# Mutating a minibinder against a bacterial N-acetyltransferase domain-containing protein

Target sequence: MLNLQIVRTRHPPEPYFPQLAALQTEGGYPAQPEDLRRRLETLPREDRLLLAMSGETVLGYAHLRVTRDLLNEETAEVVALVVGKPWRRGGVGRRLIAAAESWALESGRARLLLRTDVVRTDAHAFYIALGYEEAATTLEFVRDLEKVRQADRPTRPMP

Starting binder: MSEEIRKELEEIADELAKIIDEIEKEVWKLLKENTPESRKRVDELNEEIRVLLMMWDAVKAMLR

Predicted structure:
């Protein structure tokens, strides 16, 4: 029987990064262990990482943050929730979210926000089953600044 | 806030972080053992970490 424990950590040991990278890659966010280690080292110190563990096996993780901006009150947020495919029906995600909810309350927030891709219908159903409500749908726009820099180089005169 | 008080708060936050790091090392060791007793100890240590992180958060809030 799987013995699941939620571990609050700031610094998982080096040998765990291959597992974290594999989980993230399976979830559609490919990463090398070394890149993930560097990303974790550069996160704001106030961010939290929860690992769902069974012995030395990482079954999933959650990345938690208090988001601050001029438009809204400070908001407790689940930035990422990743659960390994073999364990998605075993309550690992629910345990991670319950721990995130406890963290949000401990930090003085009455709400926990999470964001997921609109195409992740399994994630949508999961959060609704946990009692979450859809709050917003947003669009992301991106500009390749290398193209902007290249376009500023005059390579042909005006007609 | 006086510069002395700010320095003391930063030192407290640093000490809390050191204590948390030491407890985390023991958690990782116990996870390798993975016995019923070591799993119980991990849960106890995780609760200690939770409390220390709340204290760390409170100190950091005073510095903001």

All structures and binding effects here are model predictions, not experimental findings.

## Asn34Ser and Leu53Ile

The starting binder is our first baseline. Its loop residue Asn34 rests on target Gly55, and Leu53, in helix 2, on target Arg48. Predicted outcome: a large loss of affinity, so the baseline stays.

Ile53 still meets Arg48, but Ser34 only grazes Gly55, and binder Glu24 loses a hydrogen bond to target Arg10's backbone. Either mutation could be responsible.

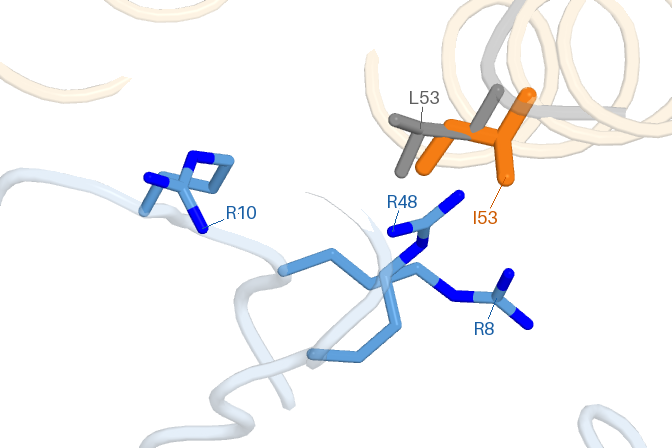
Leu53Ile near target Arg8, Arg10 and Arg48, with the old side chain gray, the new one orange and target residues blue. The close-ups each come from a single predicted structure, whose polar contacts are dashed; some don't hold up in repeat predictions, and the text doesn't count them.

## Ala17Met, Glu24Asp and Leu53Tyr

In helix 1, Ala17 has no steady contact, while Glu24 hydrogen-bonds to target Thr9 and Arg10's backbone. Leu53 leans on target Arg48. With these mutations in place, the target is predicted to be engaged better, making this the new baseline.

Met17 reaches target Arg10 and Arg45, and Tyr53 keeps the Arg48 contact. The shorter Asp24 adds a bond to target His11's backbone, and binder Asp21 now bonds to His11 too. A closer fit along this target loop probably outweighs the packing lost at target Val7.

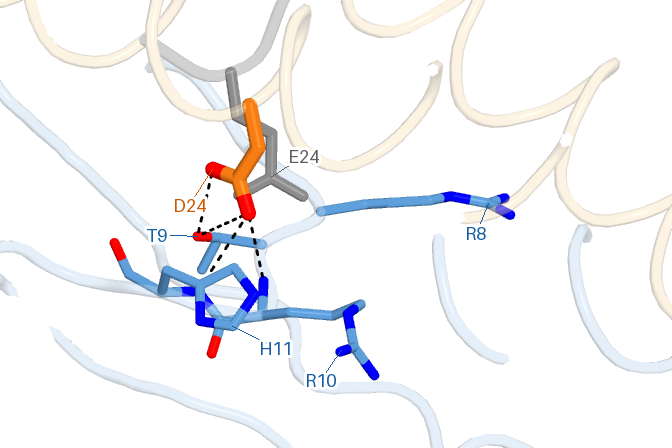
Glu24Asp with target Arg8, Thr9, Arg10 and His11.

## Asn46Gln and Trp56Phe

In helix 2, Asn46 touches target Val7 and hydrogen-bonds to the backbone of Ile6 and Arg8. Trp56 lies against target Arg45 and Glu46. The predicted binding call is an improvement, and both mutations join the baseline.

Gln46 gives up the Ile6 bond but adds packing on Arg8, while Phe56 keeps both neighbours. Binder Asp14 also gains a salt bridge to Arg45, so the benefit may be partly indirect.

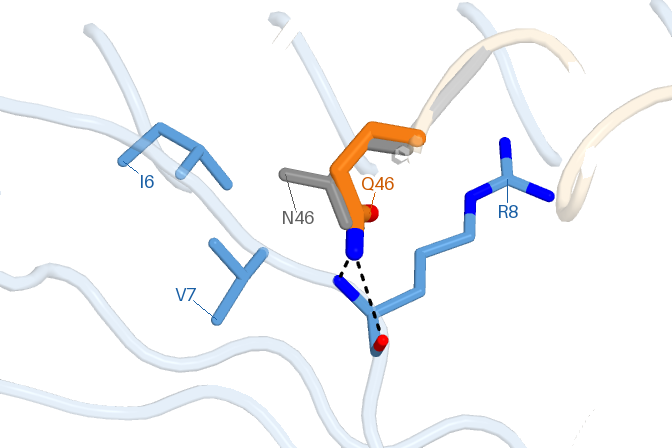
Asn46Gln with target Ile6, Val7 and Arg8.

## Trp28His and Glu33Ile

Trp28, in helix 1, bonds to target Thr9 and covers Pro12, Pro13, Tyr16, Leu51 and Met53. Glu33 has no steady partner. In terms of binding, this mutant is predicted to be on par with the baseline and is not kept.

His28 retains Thr9, Pro13 and Tyr16, and a new hydrogen bond to Tyr16 may compensate for its smaller ring. Ile33 stays off the interface.

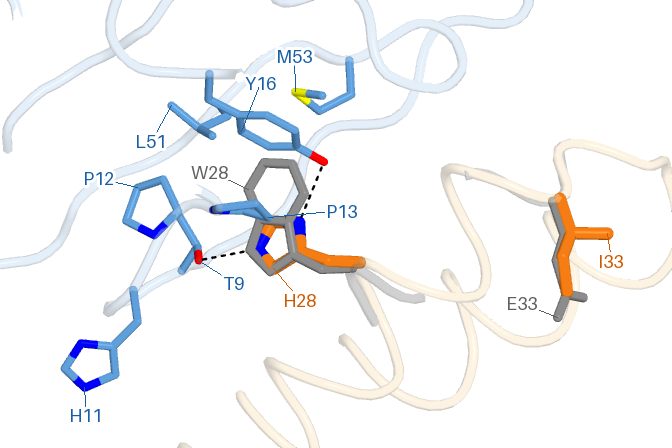
Trp28His and Glu33Ile, with target residues including Thr9, Pro13 and Tyr16.

## Ala13Leu, Gln46Ile, Phe56Met and Lys60Arg

Ala13 grazes target Arg45, Gln46 holds the target strand at Val7 and Arg8, and Phe56 covers target Arg45 and Glu46. Lys60 salt-bridges that same glutamate. The computed outcome is a large loss of binding, and the mutant is dropped.

The binder shifts. Ile46 leaves the strand, Leu13 and Met56 lose Arg45, and Arg60 keeps its bridge but approaches target Arg68 and Arg109. Both the missing backbone bond and the crowded positive charges could hurt.

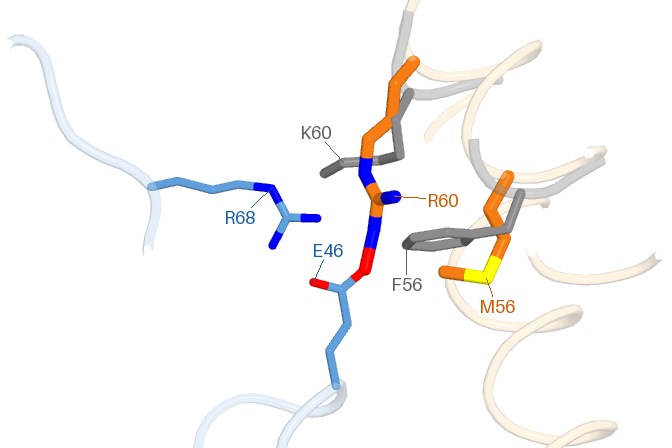
Lys60Arg and Phe56Met near target Glu46 and Arg68, with the old binder laid onto the new pose.

## Arg39Trp and Gln46Ala

Arg39, in helix 2, packs against and hydrogen-bonds to target Asn3 and Gln5, the latter through a backbone bond. Gln46 bonds to target Arg8's backbone. Predicted outcome: much lower affinity, leaving the baseline unchanged.

Neither replacement holds a steady contact, and binder Leu31 and Asn34 lose target Met53 and Gly55. Removing two polar anchors seems to loosen this end of the interface.

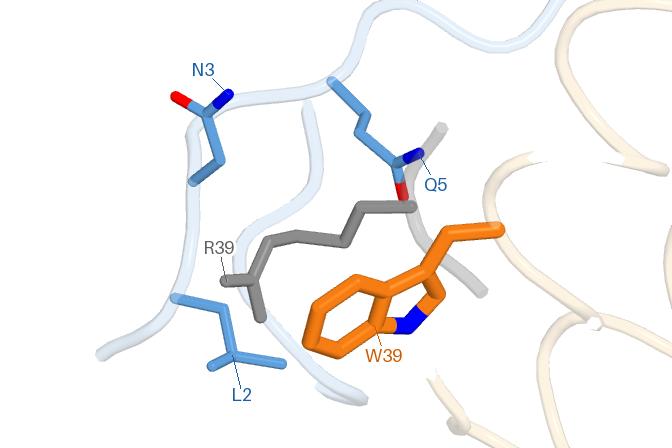
Arg39Trp with target Leu2, Asn3 and Gln5.

## Glu37Lys and Lys60Glu

Glu37 has no steady contact, while Lys60 sits between target Glu46, which attracts it, and Arg45, which repels it. With both charges reversed, the target is predicted to be engaged about as well as before. The baseline stays.

Glu60 bridges to Arg45 and sits near Glu46, so the trade plausibly cancels out. Lys37 finds no partner.

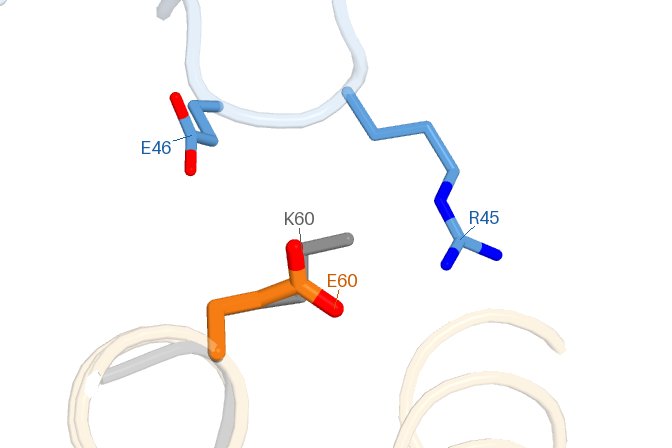
Lys60Glu with target Arg45 and Glu46.

## Arg39Ile and Gln46Ile

Arg39 holds target Asn3 and Gln5, and Gln46 holds target Val7 and Arg8. The predicted call is greatly weakened binding, so neither mutation is kept.

Both isoleucines merely brush the target. Their short, branched side chains cannot hydrogen-bond, which likely suits this strand edge poorly.

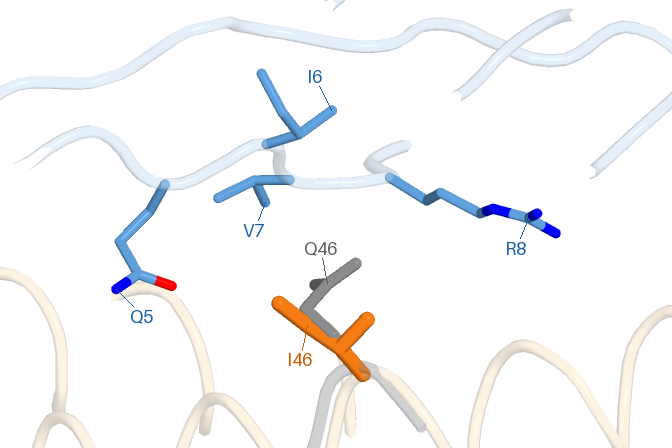
Gln46Ile with target Gln5, Ile6, Val7 and Arg8.

## Arg39Phe, Asp57Lys and Arg64Tyr

Arg39 grips target Asn3 and Gln5, Asp57 salt-bridges target Arg48, and the terminal Arg64 sits near the like-charged target Arg68. These mutations presumably make the binder far inferior to the baseline, which stands in their place as the predicted better binder.

Tyr64 bonds to Arg68, and Lys57 switches to target Glu46 while also nearing Arg68. Phe39 hardly reaches the target, and helix 1 loses contacts with target Arg10. The new pairings apparently cannot replace the old ones.

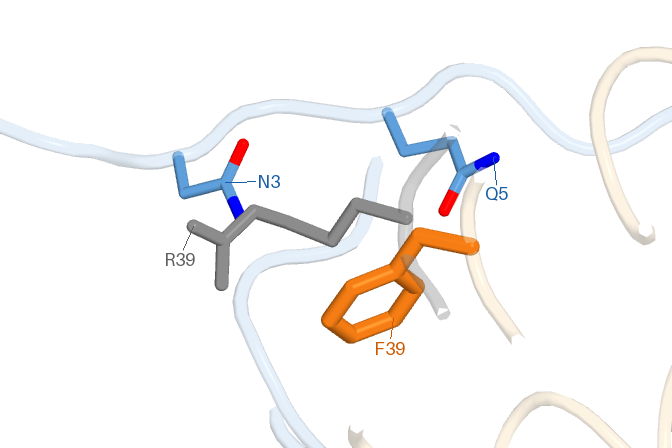
Arg39Phe with target Asn3 and Gln5.

## Asp21Glu, Leu31Asn, Lys32Arg and Arg39Leu

Asp21 salt-bridges target Arg10 and bonds to His11. Leu31, Lys32 and Arg39 rest on target Met53, Glu56 and Asn3/Gln5, respectively. The modelled outcome is a steep drop in binding, and the baseline holds.

Glu21 keeps only packing on His11, and the other replacements make glancing contacts. The damage looks spread out, with no single culprit.

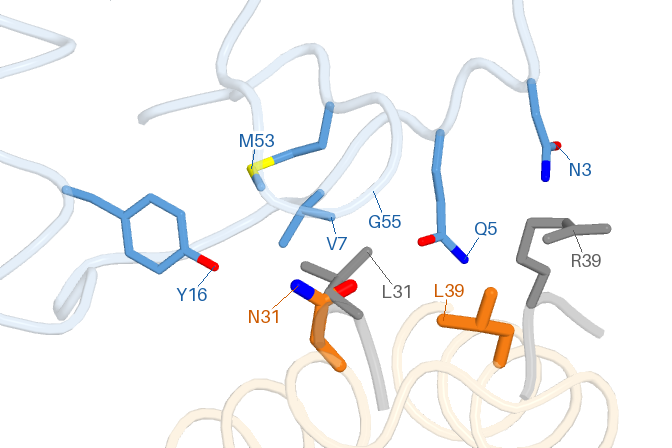
Leu31Asn and Arg39Leu, with target residues including Asn3, Gln5 and Met53.

## Ile5Thr, Glu10Lys, Lys32Ala and Gln46Asn

Ile5 and Glu10 lie off the interface, Lys32 touches target Glu56, and Gln46 bonds to target Arg8's backbone. Predicted outcome: a loss of affinity, so the mutant is set aside.

Thr5 and Lys10 make no steady contact, and Ala32 still touches Glu56. Asn46 bonds to target Ile6 instead of Arg8, hinting that glutamine's extra reach matters.

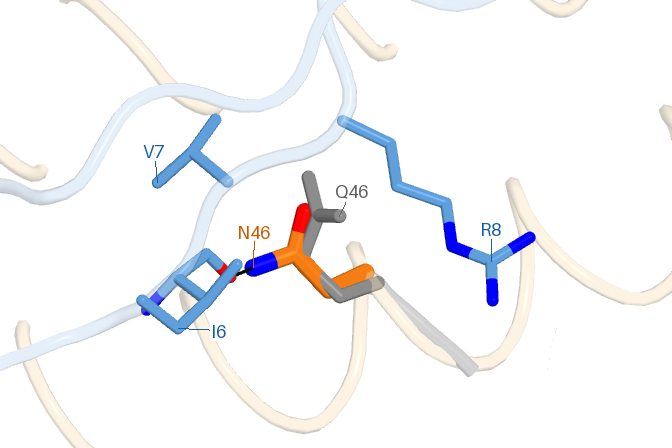
Gln46Asn with target Ile6, Val7 and Arg8.

## Trp28His, Lys32Ala, Tyr53Phe and Lys60Glu

Trp28 covers the target patch around Pro13 and Tyr16, and Lys32 touches target Glu56. Tyr53 lies on target Arg8 and Arg48, and Lys60 bridges to target Glu46. With these in place, the target is predicted to be engaged better, and all four enter the baseline.

His28 bonds to target Thr9 and Tyr16, Ala32 keeps its contact, and Glu60 sits near Glu46 without a salt bridge. Phe53 adds target Arg10, and aromatic rings generally pack well against arginines. The other three mutations appeared earlier without a gain, which makes Phe53 a plausible contributor, though it is never tested alone.

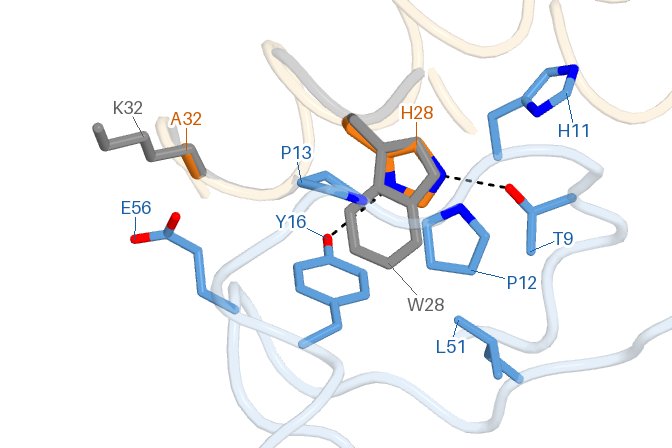
Trp28His and Lys32Ala, with target residues including Thr9, Tyr16 and Glu56.

## Met17Gly, Asp24Glu and Gln46Val

Met17 packs against target Arg10 and Arg45, Asp24 bonds along target Thr9 to His11, and Gln46 bonds to target Arg8's backbone. The call is far weaker predicted binding, so the baseline remains.

No reliable binding pose emerges, leaving no contacts to interpret. Glycine may destabilize helix 1, and valine's side chain cannot make the Arg8 bond.

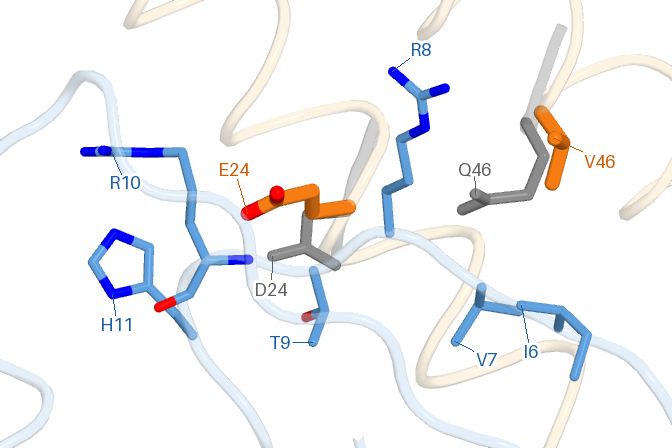
Asp24Glu and Gln46Val beside target Ile6 through His11, with the mutant laid onto the baseline's pose.

## Asp21Asn, Leu31Trp, Arg50Asp and Phe56Ile

Asp21 and Arg50 salt-bridge target Arg10 and Glu106, respectively. Leu31 touches target Met53, and Phe56 covers target Arg45 and Glu46. This mutant is expected to bind far worse than the baseline and is discarded.

Trp31 adds packing and a bond to target Gly55's backbone, and Asp50 pairs with target Arg8. However, both original salt bridges go, Ile56 loses Glu46, and binder His28 loses its bond to target Thr9. Those losses probably dominate.

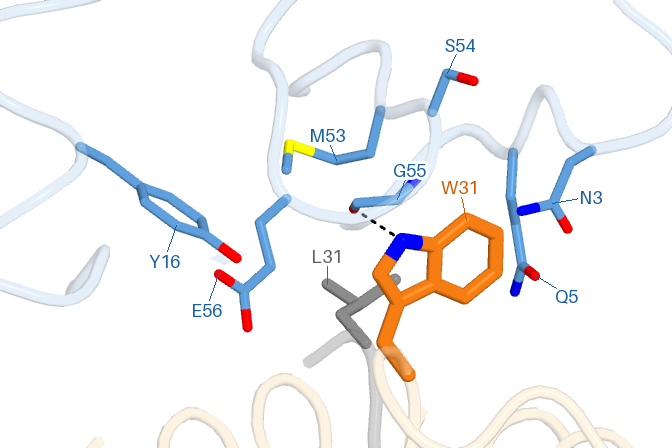
Leu31Trp, with target residues including Gln5, Met53 and Gly55.

## Glu8Lys, Arg39Phe and Phe53Tyr

Glu8 has no steady partner, Arg39 holds target Asn3 and Gln5, and Phe53 meets target Arg8, Arg10 and Arg48. The computed outcome is a large loss of binding, and nothing carries forward.

Lys8 stays off the interface, and Tyr53 loses Arg10. Phe39 keeps its packing but not the backbone bond to Gln5. Since Tyr53 served in earlier baselines, I suspect position 39 more.

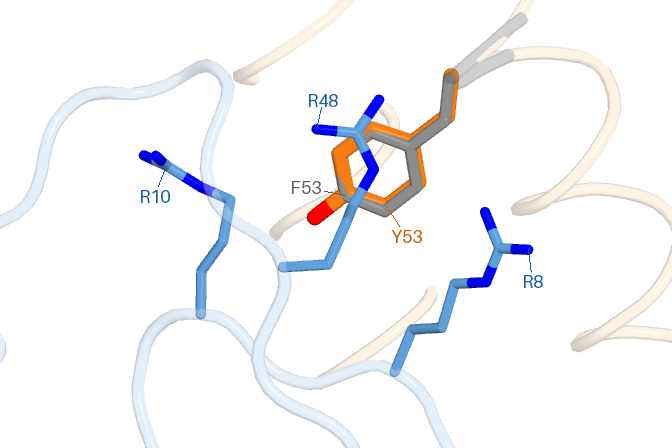
Phe53Tyr with target Arg8, Arg10 and Arg48.

## Met17Asn, Leu31Pro and Gln46Met

Met17 rests on target Arg10 and Arg45, Leu31 on target Met53, and Gln46 on the target strand at Val7 and Arg8. Predicted outcome: a severe loss of affinity, so the baseline stays.

The binder cannot be placed with confidence. Proline may disrupt helix 1, and methionine lacks glutamine's hydrogen-bonding amide, but both explanations are guesses.

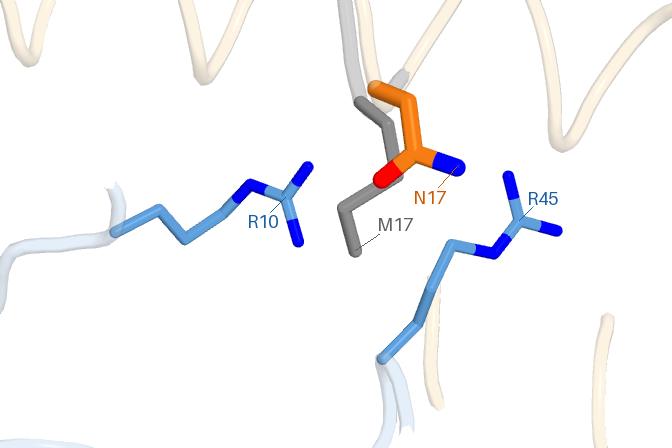
Met17Asn near target Arg10 and Arg45, with the mutant laid onto the baseline's pose.

## Ala13Thr, Asn34Gly, Arg39Asn and Phe53Val

Ala13 skims target Arg45, Asn34 touches target Gly55, Arg39 holds target Asn3 and Gln5, and Phe53 spans target Arg8, Arg10 and Arg48. With these mutations, the target is predicted to be engaged much worse, and they are dropped.

Thr13 changes little. Gly34 loses its contact, Val53 reaches only Arg8, and Asn39 loses Asn3 despite keeping the backbone bond to Gln5. The smaller side chains likely cover too little surface.

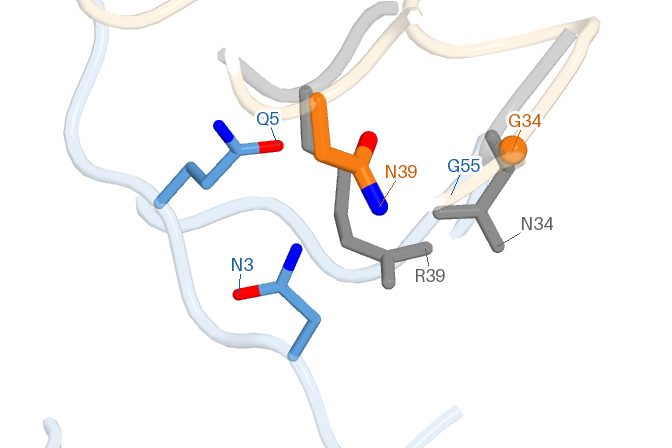
Arg39Asn and Asn34Gly with target Asn3, Gln5 and Gly55.

## Arg50His, Phe53Arg and Phe56Tyr

Arg50 salt-bridges target Glu106, Phe53 lies among the target's arginines, and Phe56 covers target Arg45 and Glu46. The predicted call is much weaker binding, leaving the baseline in place.

His50 trades the salt bridge for a hydrogen bond, and Tyr56 bonds to Arg45 but loses Glu46. Arg53 bonds to the target backbone from Arg45 to Asp47, yet brings positive charge beside target Arg10 and Arg48, which may cost more than it earns.

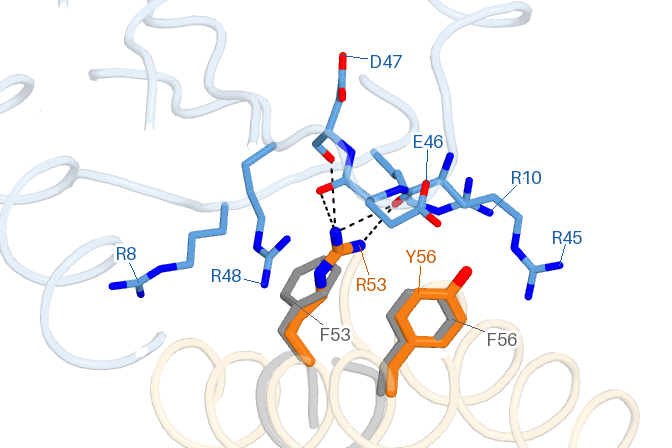
Phe53Arg and Phe56Tyr, with target residues including Arg10, Arg45 and Arg48.

## What this target wants from a binder

The best design carries Ala17Met, Glu24Asp, Trp28His, Lys32Ala, Asn46Gln, Leu53Phe, Trp56Phe and Lys60Glu. It has a confidently modelled interface and is predicted to bind far better than the start.

Final sequence: MSEEIRKELEEIADELMKIIDEIDKEVHKLLAENTPESRKRVDELQEEIRVLFMMFDAVEAMLR

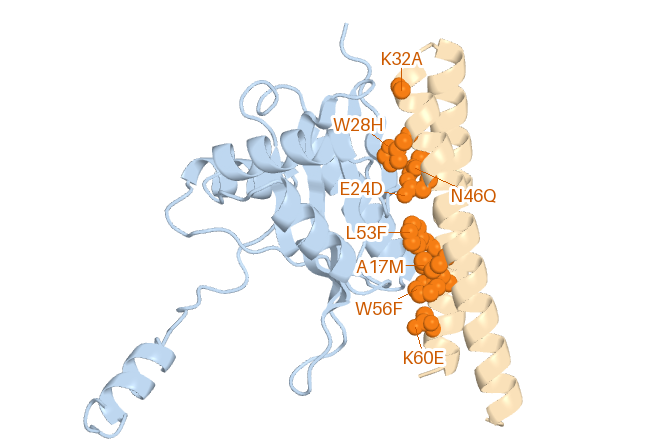
The final complex, with the target pale blue, the binder pale orange and side chains that differ from the start as orange spheres.

Because mutations always come in groups, individual preferences are inferences. The predictions favor long polar side chains along the target strand from Gln5 to Arg8, namely binder Arg39 and Gln46. Every mutant replacing either fares worse.

Around target Arg8, Arg10, Arg45 and Arg48, they favor binder Met17, Phe53 and Phe56 for packing, with Asp14, Asp21 and Asp57 for salt bridges. Binder Asp24 suits the target's Thr9 to His11 stretch, Arg50 complements target Glu106, and Leu31 and Asn34 cover target Met53 and Gly55. Binder position 28 accepts histidine or tryptophan, 32 lysine or alanine, and 60 either charge.

The predictions argue against hydrophobic replacements at binder positions 39 and 46, a small or positive residue at 53, giving up established salt bridges at 21, 50 or 57, and glycine or proline within helix 1.